The target was a bacterial acyl-CoA thioesterase, possibly a single domain of it.

Target sequence: MGIVYHANYLKWLEIGRTELLREMGIVYVELEATGYNLPLTEVCCHYLAPARYDDFILVETGIDYLKRASIKFNYTIWDEKKEKALVEGYSIHAFTNNKGKMVRAPKEVVEKIKEYM

Starting nanobody (VHH), numbered sequentially along the chain: QVQLVESGGGSVQAGGSLRLSCAASGSISNFIAMAWFRQAPGKGREGVAVINRGSRYADAVKGRFTISQDNAKNTLYLQMNSLKPEDTAMYYCAAVFYFRKGGTYWDPEGYQYWGQGTQVTVSS

Predicted starting complex, target first:
Amino acid sequence: MGIVYHANYLKWLEIGRTELLREMGIVYVELEATGYNLPLTEVCCHYLAPARYDDFILVETGIDYLKRASIKFNYTIWDEKKEKALVEGYSIHAFTNNKGKMVRAPKEVVEKIKEYM
Amino acid sequence: QVQLVESGGGSVQAGGSLRLSCAASGSISNFIAMAWFRQAPGKGREGVAVINRGSRYADAVKGRFTISQDNAKNTLYLQMNSLKPEDTAMYYCAAVFYFRKGGTYWDPEGYQYWGQGTQVTVSS
Repeated sequence: MGIVYHANYLKWLEIGRTELLREMGIVYVELEATGYNLPLTEVCCHYLAPARYDDFILVETGIDYLKRASIKFNYTIWDEKKEKALVEGYSIHAFTNNKGKMVRAPKEVVEKIKEYM
Repeated sequence: QVQLVESGGGSVQAGGSLRLSCAASGSISNFIAMAWFRQAPGKGREGVAVINRGSRYADAVKGRFTISQDNAKNTLYLQMNSLKPEDTAMYYCAAVFYFRKGGTYWDPEGYQYWGQGTQVTVSS
């Protein structure tokens, strides 16, 4: 039986990065339609403090770096007042083609990300 | 892409009740929070109620308003009881998946999706 809180945090991280990219004008479905995928290659979460089931949390998501063929997101999950970090973490993703081979990030994607960094 | 559309506003006498609805055009089950904000003429938008894993309320509405959602219908609600003339405002539905640095639940700039609003008018 898995720990419910841990699974919820991973879900929130995924949602956060997906919506961060969307705000930049990068939509995962459209990226896939042009022949690119962004599979996860590494994820790390440091569980710093517990949260009760009904506690308010604030999910903060940003981009740590963009490399030629990869991108790293950073995450902090805060308590309601942003006084205590509950989770800190990151995920690293590769740009790949539809055959799973690493490729350079598309030029348009790089430009959009650099505008927000 | 989520579109939010509010309904249920209208005119009511002080002491009356209204229920606002906010219908979403897509799945909303994974928002980190949804909220109601309101804006009276000549004033800024202020937070009214927020639903996350629990709910929080502005002091002015505690005990009178209840925020809730129905994930199956992709709809957010605000039950407003014991309405006062001071509650007169345009009411906006808002939703957020994540916060950028500096964002909080009570700051309208932290929310990514907004409806166009529904007017609530409470007369003496």

Nothing was measured experimentally; all structures and binding effects were computational predictions.

## Variant 1

Binder tyrosine 105 was mutated to leucine and tyrosine 113 to glutamine, both in CDR3. Tyr105 had lain against target Phe56, Ile57 and Leu58 and hydrogen-bonded to the Ile57 backbone; Tyr113 had hydrogen-bonded to target Glu19. In a word, the prediction was worse, and the starting design remained the parent sequence. Leu105 retained target Phe56 and Leu58, but both hydrogen bonds vanished with the tyrosines, a plausible cause.

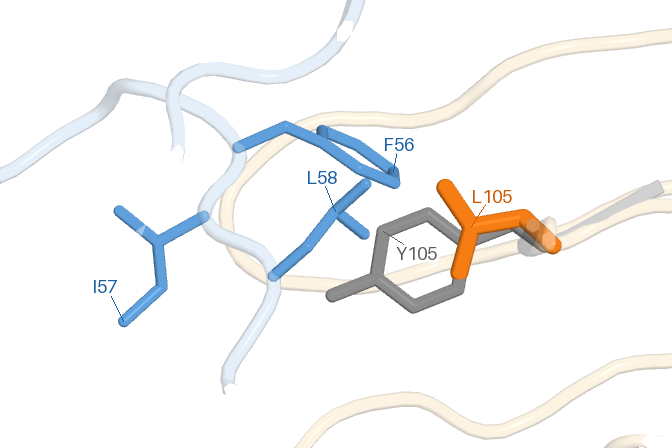
Tyrosine 105 to leucine, with the old side chain gray, the new one orange, and target Phe56, Ile57 and Leu58 blue. Dashes in these pictures mark polar contacts in a single prediction; the description keeps to bonds found in a majority of the models.

## Variant 2

The mutations were asparagine 30 to tryptophan (CDR1), glycine 54 to methionine (CDR2) and tyrosine 98 to histidine (CDR3). Asn30 had hydrogen-bonded to target Lys11 and touched Ile15, while Gly54 had grazed target Asp54 and Phe56. Tyr98 had nestled among target Gly16, Glu19, Leu20 and Thr61, hydrogen-bonding to Glu23. The variant showed poorer predicted binding and was dropped. It could not be placed reliably on the target, leaving the cause unresolved.

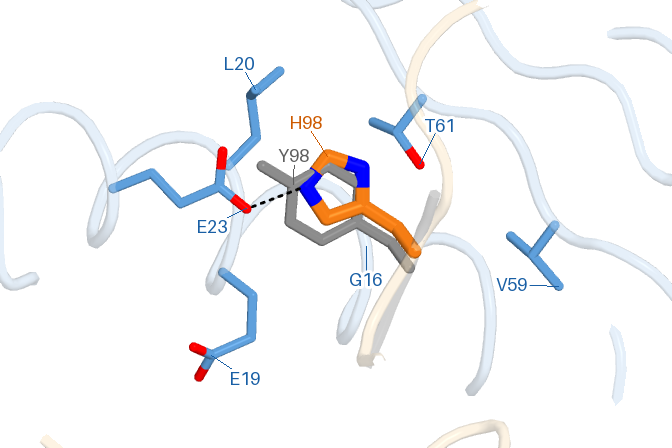
Tyrosine 98 to histidine, near target Gly16, Glu19, Leu20 and Glu23.

## Variant 3

Isoleucine 32 was changed to tyrosine and tyrosine 98 to lysine. Ile32, in CDR1, had contacted target Trp12, Ile57 and Val59; Tyr98 had rested against the target helix bearing Glu23. Together, the changes sharply decreased predicted affinity and were discarded. No dependable binding mode emerged. Tyrosine may have crowded the hydrophobic patch, or lysine may have replaced the aromatic ring poorly.

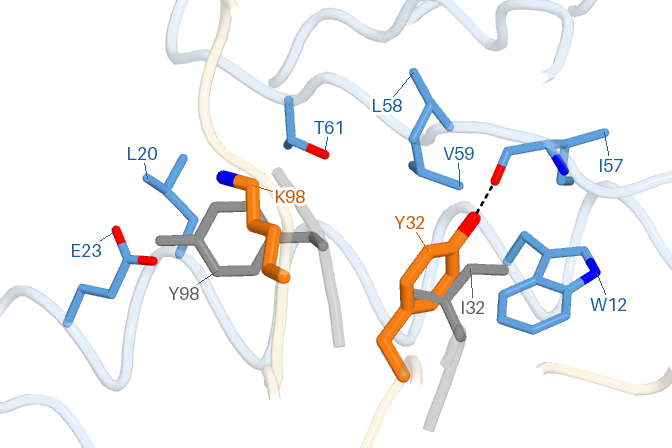
Tyrosine 98 to lysine and isoleucine 32 to tyrosine, with target Trp12, Leu20, Glu23 and Val59.

## Variant 4

Lysine 101, a CDR3 residue that only brushed target Glu60, was mutated to arginine. The predicted effect was roughly neutral, so the parent sequence stood. Arg101 skimmed target Glu60 and Lys82, probably too loosely for a charge-preserving swap to matter.

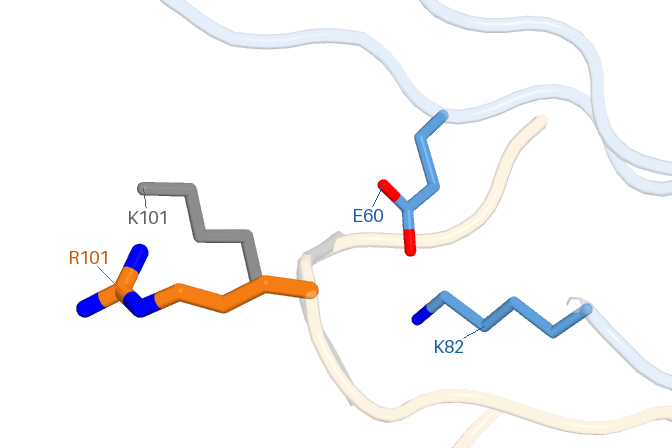
Lysine 101 to arginine, beside target Glu60 and Lys82.

## Variant 5

This variant combined asparagine 30 to leucine, phenylalanine 97 to aspartate and phenylalanine 99 to threonine. Asn30 had contacted target Lys11 and Ile15. In CDR3, Phe97 had covered target Ile15 and Glu19, while Phe99 had met target Leu58 and formed backbone-to-backbone hydrogen bonds with Val59 and Thr61. The variant showed much poorer predicted binding and was rejected. Its placement was uncertain, but losing two rings and introducing negative charge near target Glu19 were plausible penalties.

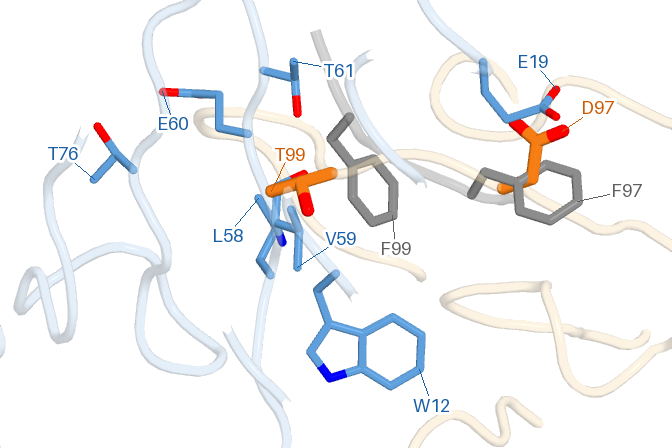
Phenylalanine 99 to threonine and phenylalanine 97 to aspartate, overlaid on the parent's pose near target Glu19, Leu58 and Val59.

## Variant 6

Phenylalanine 99 went to glutamine, arginine 100 to lysine and glycine 102 to tryptophan. Phe99 had paired with the target strand, Arg100 had salt-bridged target Glu23 and touched Tyr116, and Gly102 had scarcely reached target Glu60 and Lys82. These CDR3 changes greatly decreased computed affinity and were not kept. Without a trustworthy model of the complex, no single mutation could be blamed.

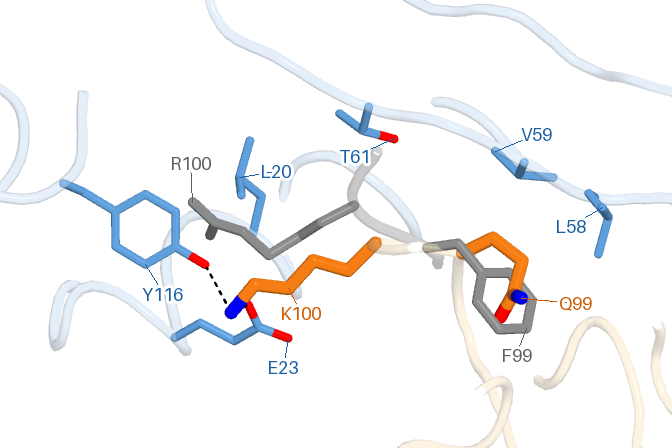
Phenylalanine 99 to glutamine and arginine 100 to lysine, with target Glu23, Leu58 and Tyr116.

## Variant 7

The mutations were isoleucine 32 to leucine, phenylalanine 97 to tyrosine and glutamine 112 to arginine. Ile32 had contacted target Trp12, Ile57 and Val59, and Phe97 target Ile15 and Glu19. Gln112, in CDR3, had only grazed target Glu19 and Glu23. Summed up in a word, the prediction was better, and this became the parent sequence.

Arg112 formed a salt bridge with target Glu23, Tyr97 kept the old ring's partners, and Leu32 retained only target Val59. The added charge pairing seemed the likeliest benefit, although it was not isolated.

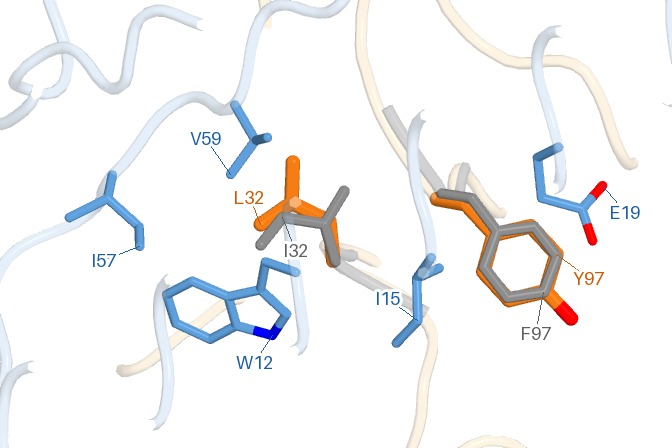
Isoleucine 32 to leucine and phenylalanine 97 to tyrosine, with target Trp12, Ile15, Glu19 and Val59.

## Variant 8

In CDR2, arginine 53 was changed to histidine and glycine 54 to leucine. Arg53 had contacted target Trp12, Ile57 and the Tyr53–Asp55 loop, hydrogen-bonding to the backbone of target Arg52, Tyr53 and Asp55. Gly54 had hardly engaged target Asp54 and Phe56. The variant showed better predicted binding and became the parent sequence.

His53 touched target Tyr5 and Tyr53, keeping the bond to the latter's backbone, and Leu54 covered target Tyr53, Asp54 and Phe56. Binder Asn52 lost its hydrogen bond to target Ile57. New nonpolar packing may have outweighed the lost bonds.

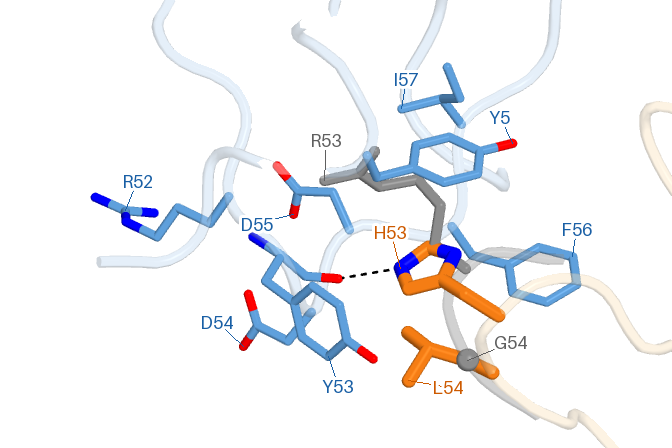
Arginine 53 to histidine and glycine 54 to leucine, with target Tyr5, Tyr53, Asp54 and Phe56.

## Variant 9

Phenylalanine 99 was mutated to tryptophan. It had leaned on target Leu58 and paired its backbone with Val59 and Thr61. This change alone sharply decreased predicted affinity and was discarded.

Trp99 added contact with target Glu60 but lost the Val59 bond. Elsewhere, binder Asn52 and Tyr105 gained hydrogen bonds to the target backbone, while His53 lost its packing against target Tyr53. The larger ring probably disturbed the strand pairing.

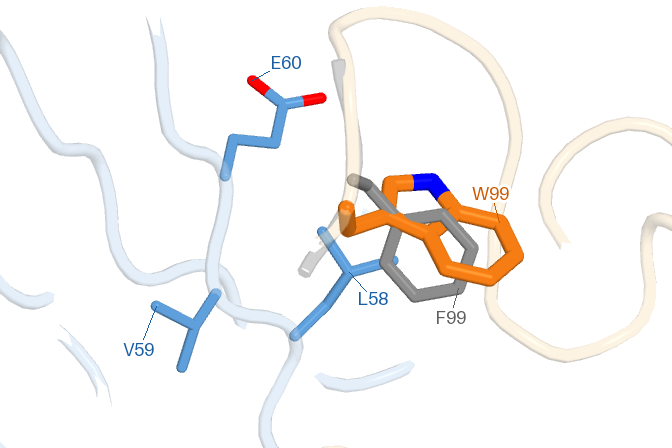
Phenylalanine 99 to tryptophan, beside target Leu58, Val59 and Glu60.

## Variant 10

Glycine 103 went to glutamine and arginine 112 to lysine. The Gly103 backbone had hydrogen-bonded to target Lys82, and Arg112 had salt-bridged target Glu23. The one-word prediction was worse, and the parent sequence stayed. Gln103 preserved its backbone bond, whereas Lys112 touched Glu23 without a salt bridge. This suggested that arginine's broad guanidinium group mattered beyond its charge, though a cost from glutamine remained possible.

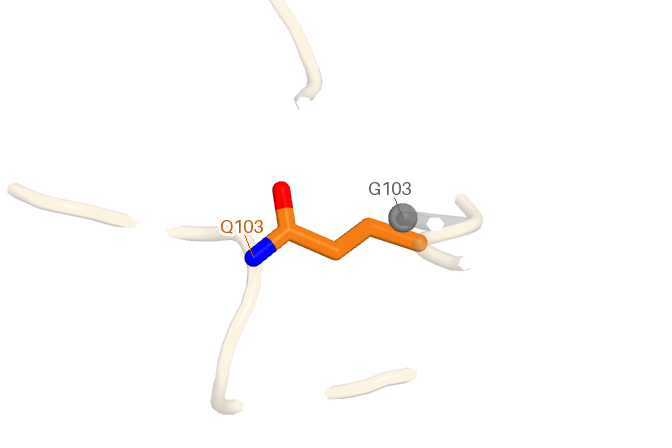
Glycine 103 to glutamine, with no target residue near enough to draw.

## Variant 11

Valine 50, in CDR2 against target Phe56, was changed to tryptophan. The variant showed poorer modelled binding and was dropped. Trp50 reached target Phe56 and Glu80, but binder Tyr105 traded Phe56 for Glu80, and binder His53 lost its hold on target Tyr53. The bulky indole apparently unsettled neighboring contacts.

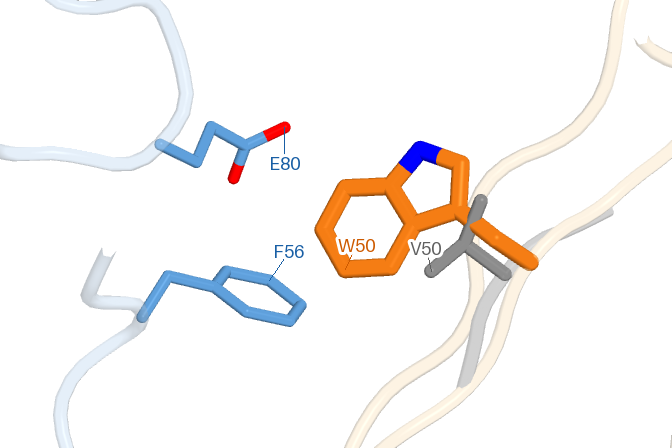
Valine 50 to tryptophan, with target Phe56 and Glu80.

## Variant 12

Valine 50, against target Phe56, was changed to leucine. The mutation increased predicted affinity and entered the parent sequence. Leu50 still touched only Phe56, so the contacts did not explain the gain. A slightly longer aliphatic chain may have fitted more snugly without tryptophan's bulk.

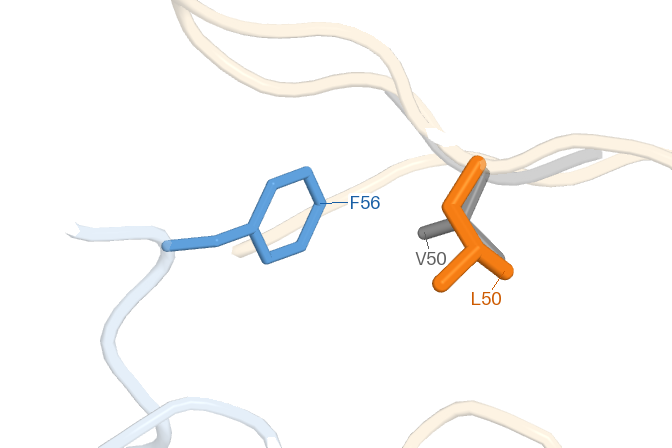
Valine 50 to leucine, beside target Phe56.

## Variant 13

The mutations were arginine 100 to tyrosine, glycine 102 to isoleucine and tyrosine 113 to phenylalanine. Arg100 had salt-bridged target Glu23; Gly102 had only skimmed target Glu60 and Lys82, and Tyr113 target Glu19. In short, the prediction was far worse, and nothing was kept. No reliable pose was found. Removing the salt bridge or restricting the loop at Gly102 could have contributed.

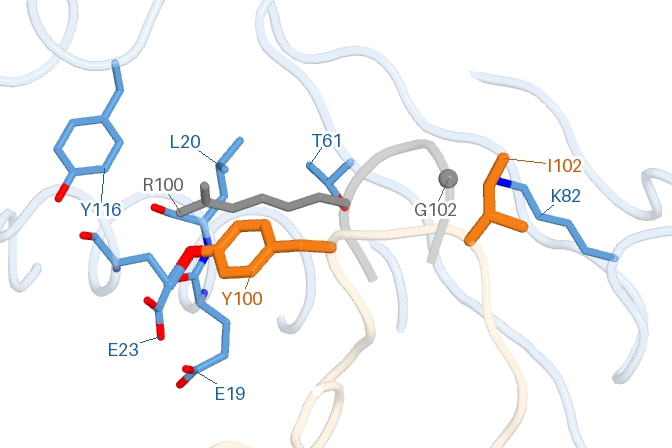
Arginine 100 to tyrosine and glycine 102 to isoleucine, with target Glu23, Lys82 and Tyr116.

## Variant 14

Asparagine 52 was mutated to phenylalanine and tyrosine 98 to asparagine. Asn52 had touched target Phe56, while Tyr98 had spanned the target helix and Thr61, hydrogen-bonding to Glu23. The variant showed much poorer predicted binding and was set aside. Its orientation was unresolved; asparagine was perhaps too short to replace tyrosine, though Phe52 might also have crowded CDR2.

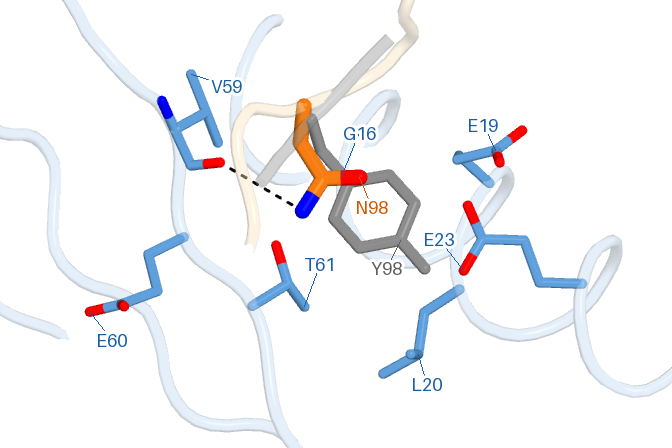
Tyrosine 98 to asparagine, near target Gly16, Glu19, Glu23 and Thr61.

## Variant 15

Leucine 50 went to glycine, tyrosine 98 to lysine and phenylalanine 99 to threonine. They had engaged the target's Phe56, Glu23 helix and Leu58–Thr61 strand, respectively. The changes greatly decreased expected affinity and were rejected. The complex could not be modelled convincingly, possibly because all three packing sites were stripped together.

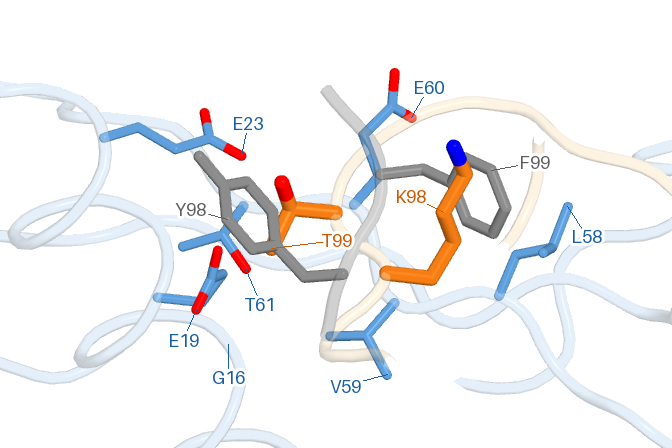
Phenylalanine 99 to threonine and tyrosine 98 to lysine, with target Glu19, Glu23, Leu58 and Val59.

## Variant 16

This variant combined leucine 50 to glycine, isoleucine 51 to leucine and tyrosine 98 to isoleucine. Leu50 had rested on target Phe56, which Ile51 merely brushed, and Tyr98 had lain along the target helix. The predicted verdict was far worse, leaving the parent sequence unchanged. New contacts were too uncertain to read, but glycine offered no side chain for packing, and isoleucine no hydroxyl for target Glu23.

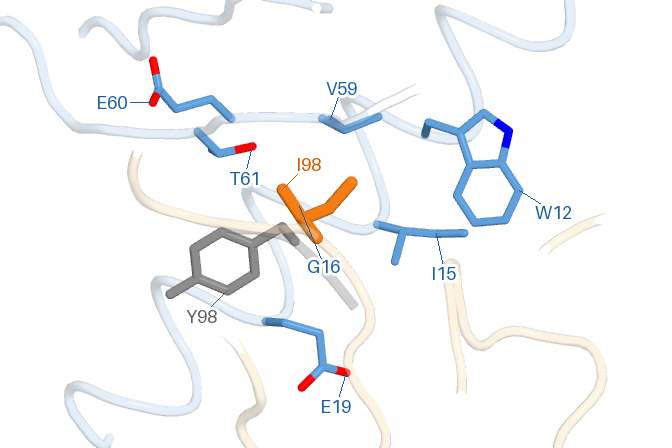
Tyrosine 98 to isoleucine, overlaid on the parent's pose near target Gly16, Glu19 and Thr61.

## Variant 17

Three positions reverted: leucine 32 to isoleucine, leucine 50 to valine and leucine 54 to glycine. In the parent, Leu32 had contacted target Trp12 and Val59, Leu50 target Phe56, and Leu54 target Asp54, Asp55 and Phe56. The variant showed much poorer predicted binding and was dropped.

Ile32 and Val50 kept the same partners, but Gly54 scarcely reached the target loop. Binder Gly103 lost its bond to target Lys82, while His53 gained contact with target Trp12. Lost Leu54 packing probably added to the cost of valine at position 50.

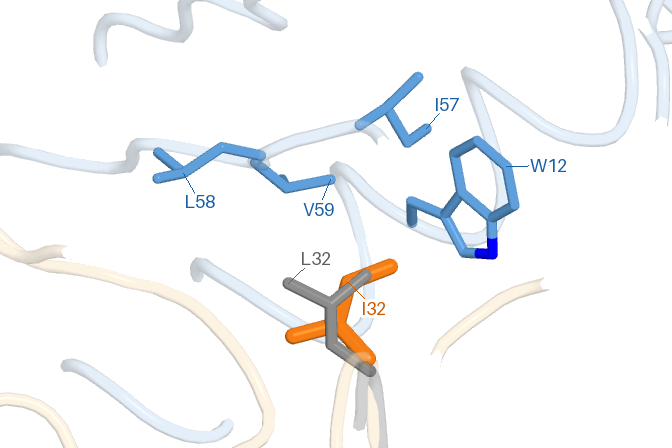
Leucine 32 to isoleucine, with target Trp12, Ile57, Leu58 and Val59.

## Final design

Variant 12 was best overall and was predicted to bind far better than the start. It carried forward Leu32, Leu50, His53, Leu54, Tyr97 and Arg112, and its interface was modelled with confidence.

Final sequence: QVQLVESGGGSVQAGGSLRLSCAASGSISNFLAMAWFRQAPGKGREGVALINHLSRYADAVKGRFTISQDNAKNTLYLQMNSLKPEDTAMYYCAAVYYFRKGGTYWDPEGYRYWGQGTQVTVSS

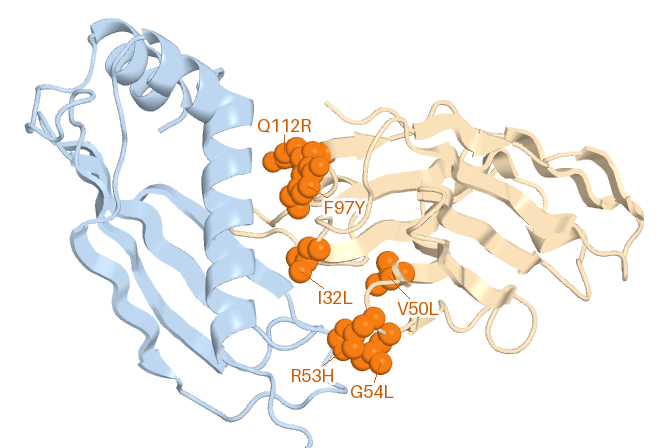
The final complex, with the target pale blue, the binder pale orange and side chains differing from the start as orange spheres.

## What the predictions favored

Along the target helix, the predictions favored aromatic binder residues at 97 and 98, with the Tyr98 hydroxyl, Arg100 and Arg112 converging on target Glu23. Along the target strand, they favored binder Phe99, its backbone paired with Val59 and Thr61, and binder Tyr105 over target Phe56–Leu58. Medium aliphatic side chains suited the remaining hydrophobic surface: binder Leu50 and Leu54 around target Phe56, and binder Leu32 against target Trp12 and Val59. Binder His53 held target Tyr53.

The clearest thing to avoid was tryptophan at 50 or 99, each of which lowered predicted affinity alone despite reaching a new partner. Every variant replacing Tyr98, Arg100, Gly102, Tyr105 or Arg112 also fared worse, though always alongside other mutations, so their individual importance remained an inference.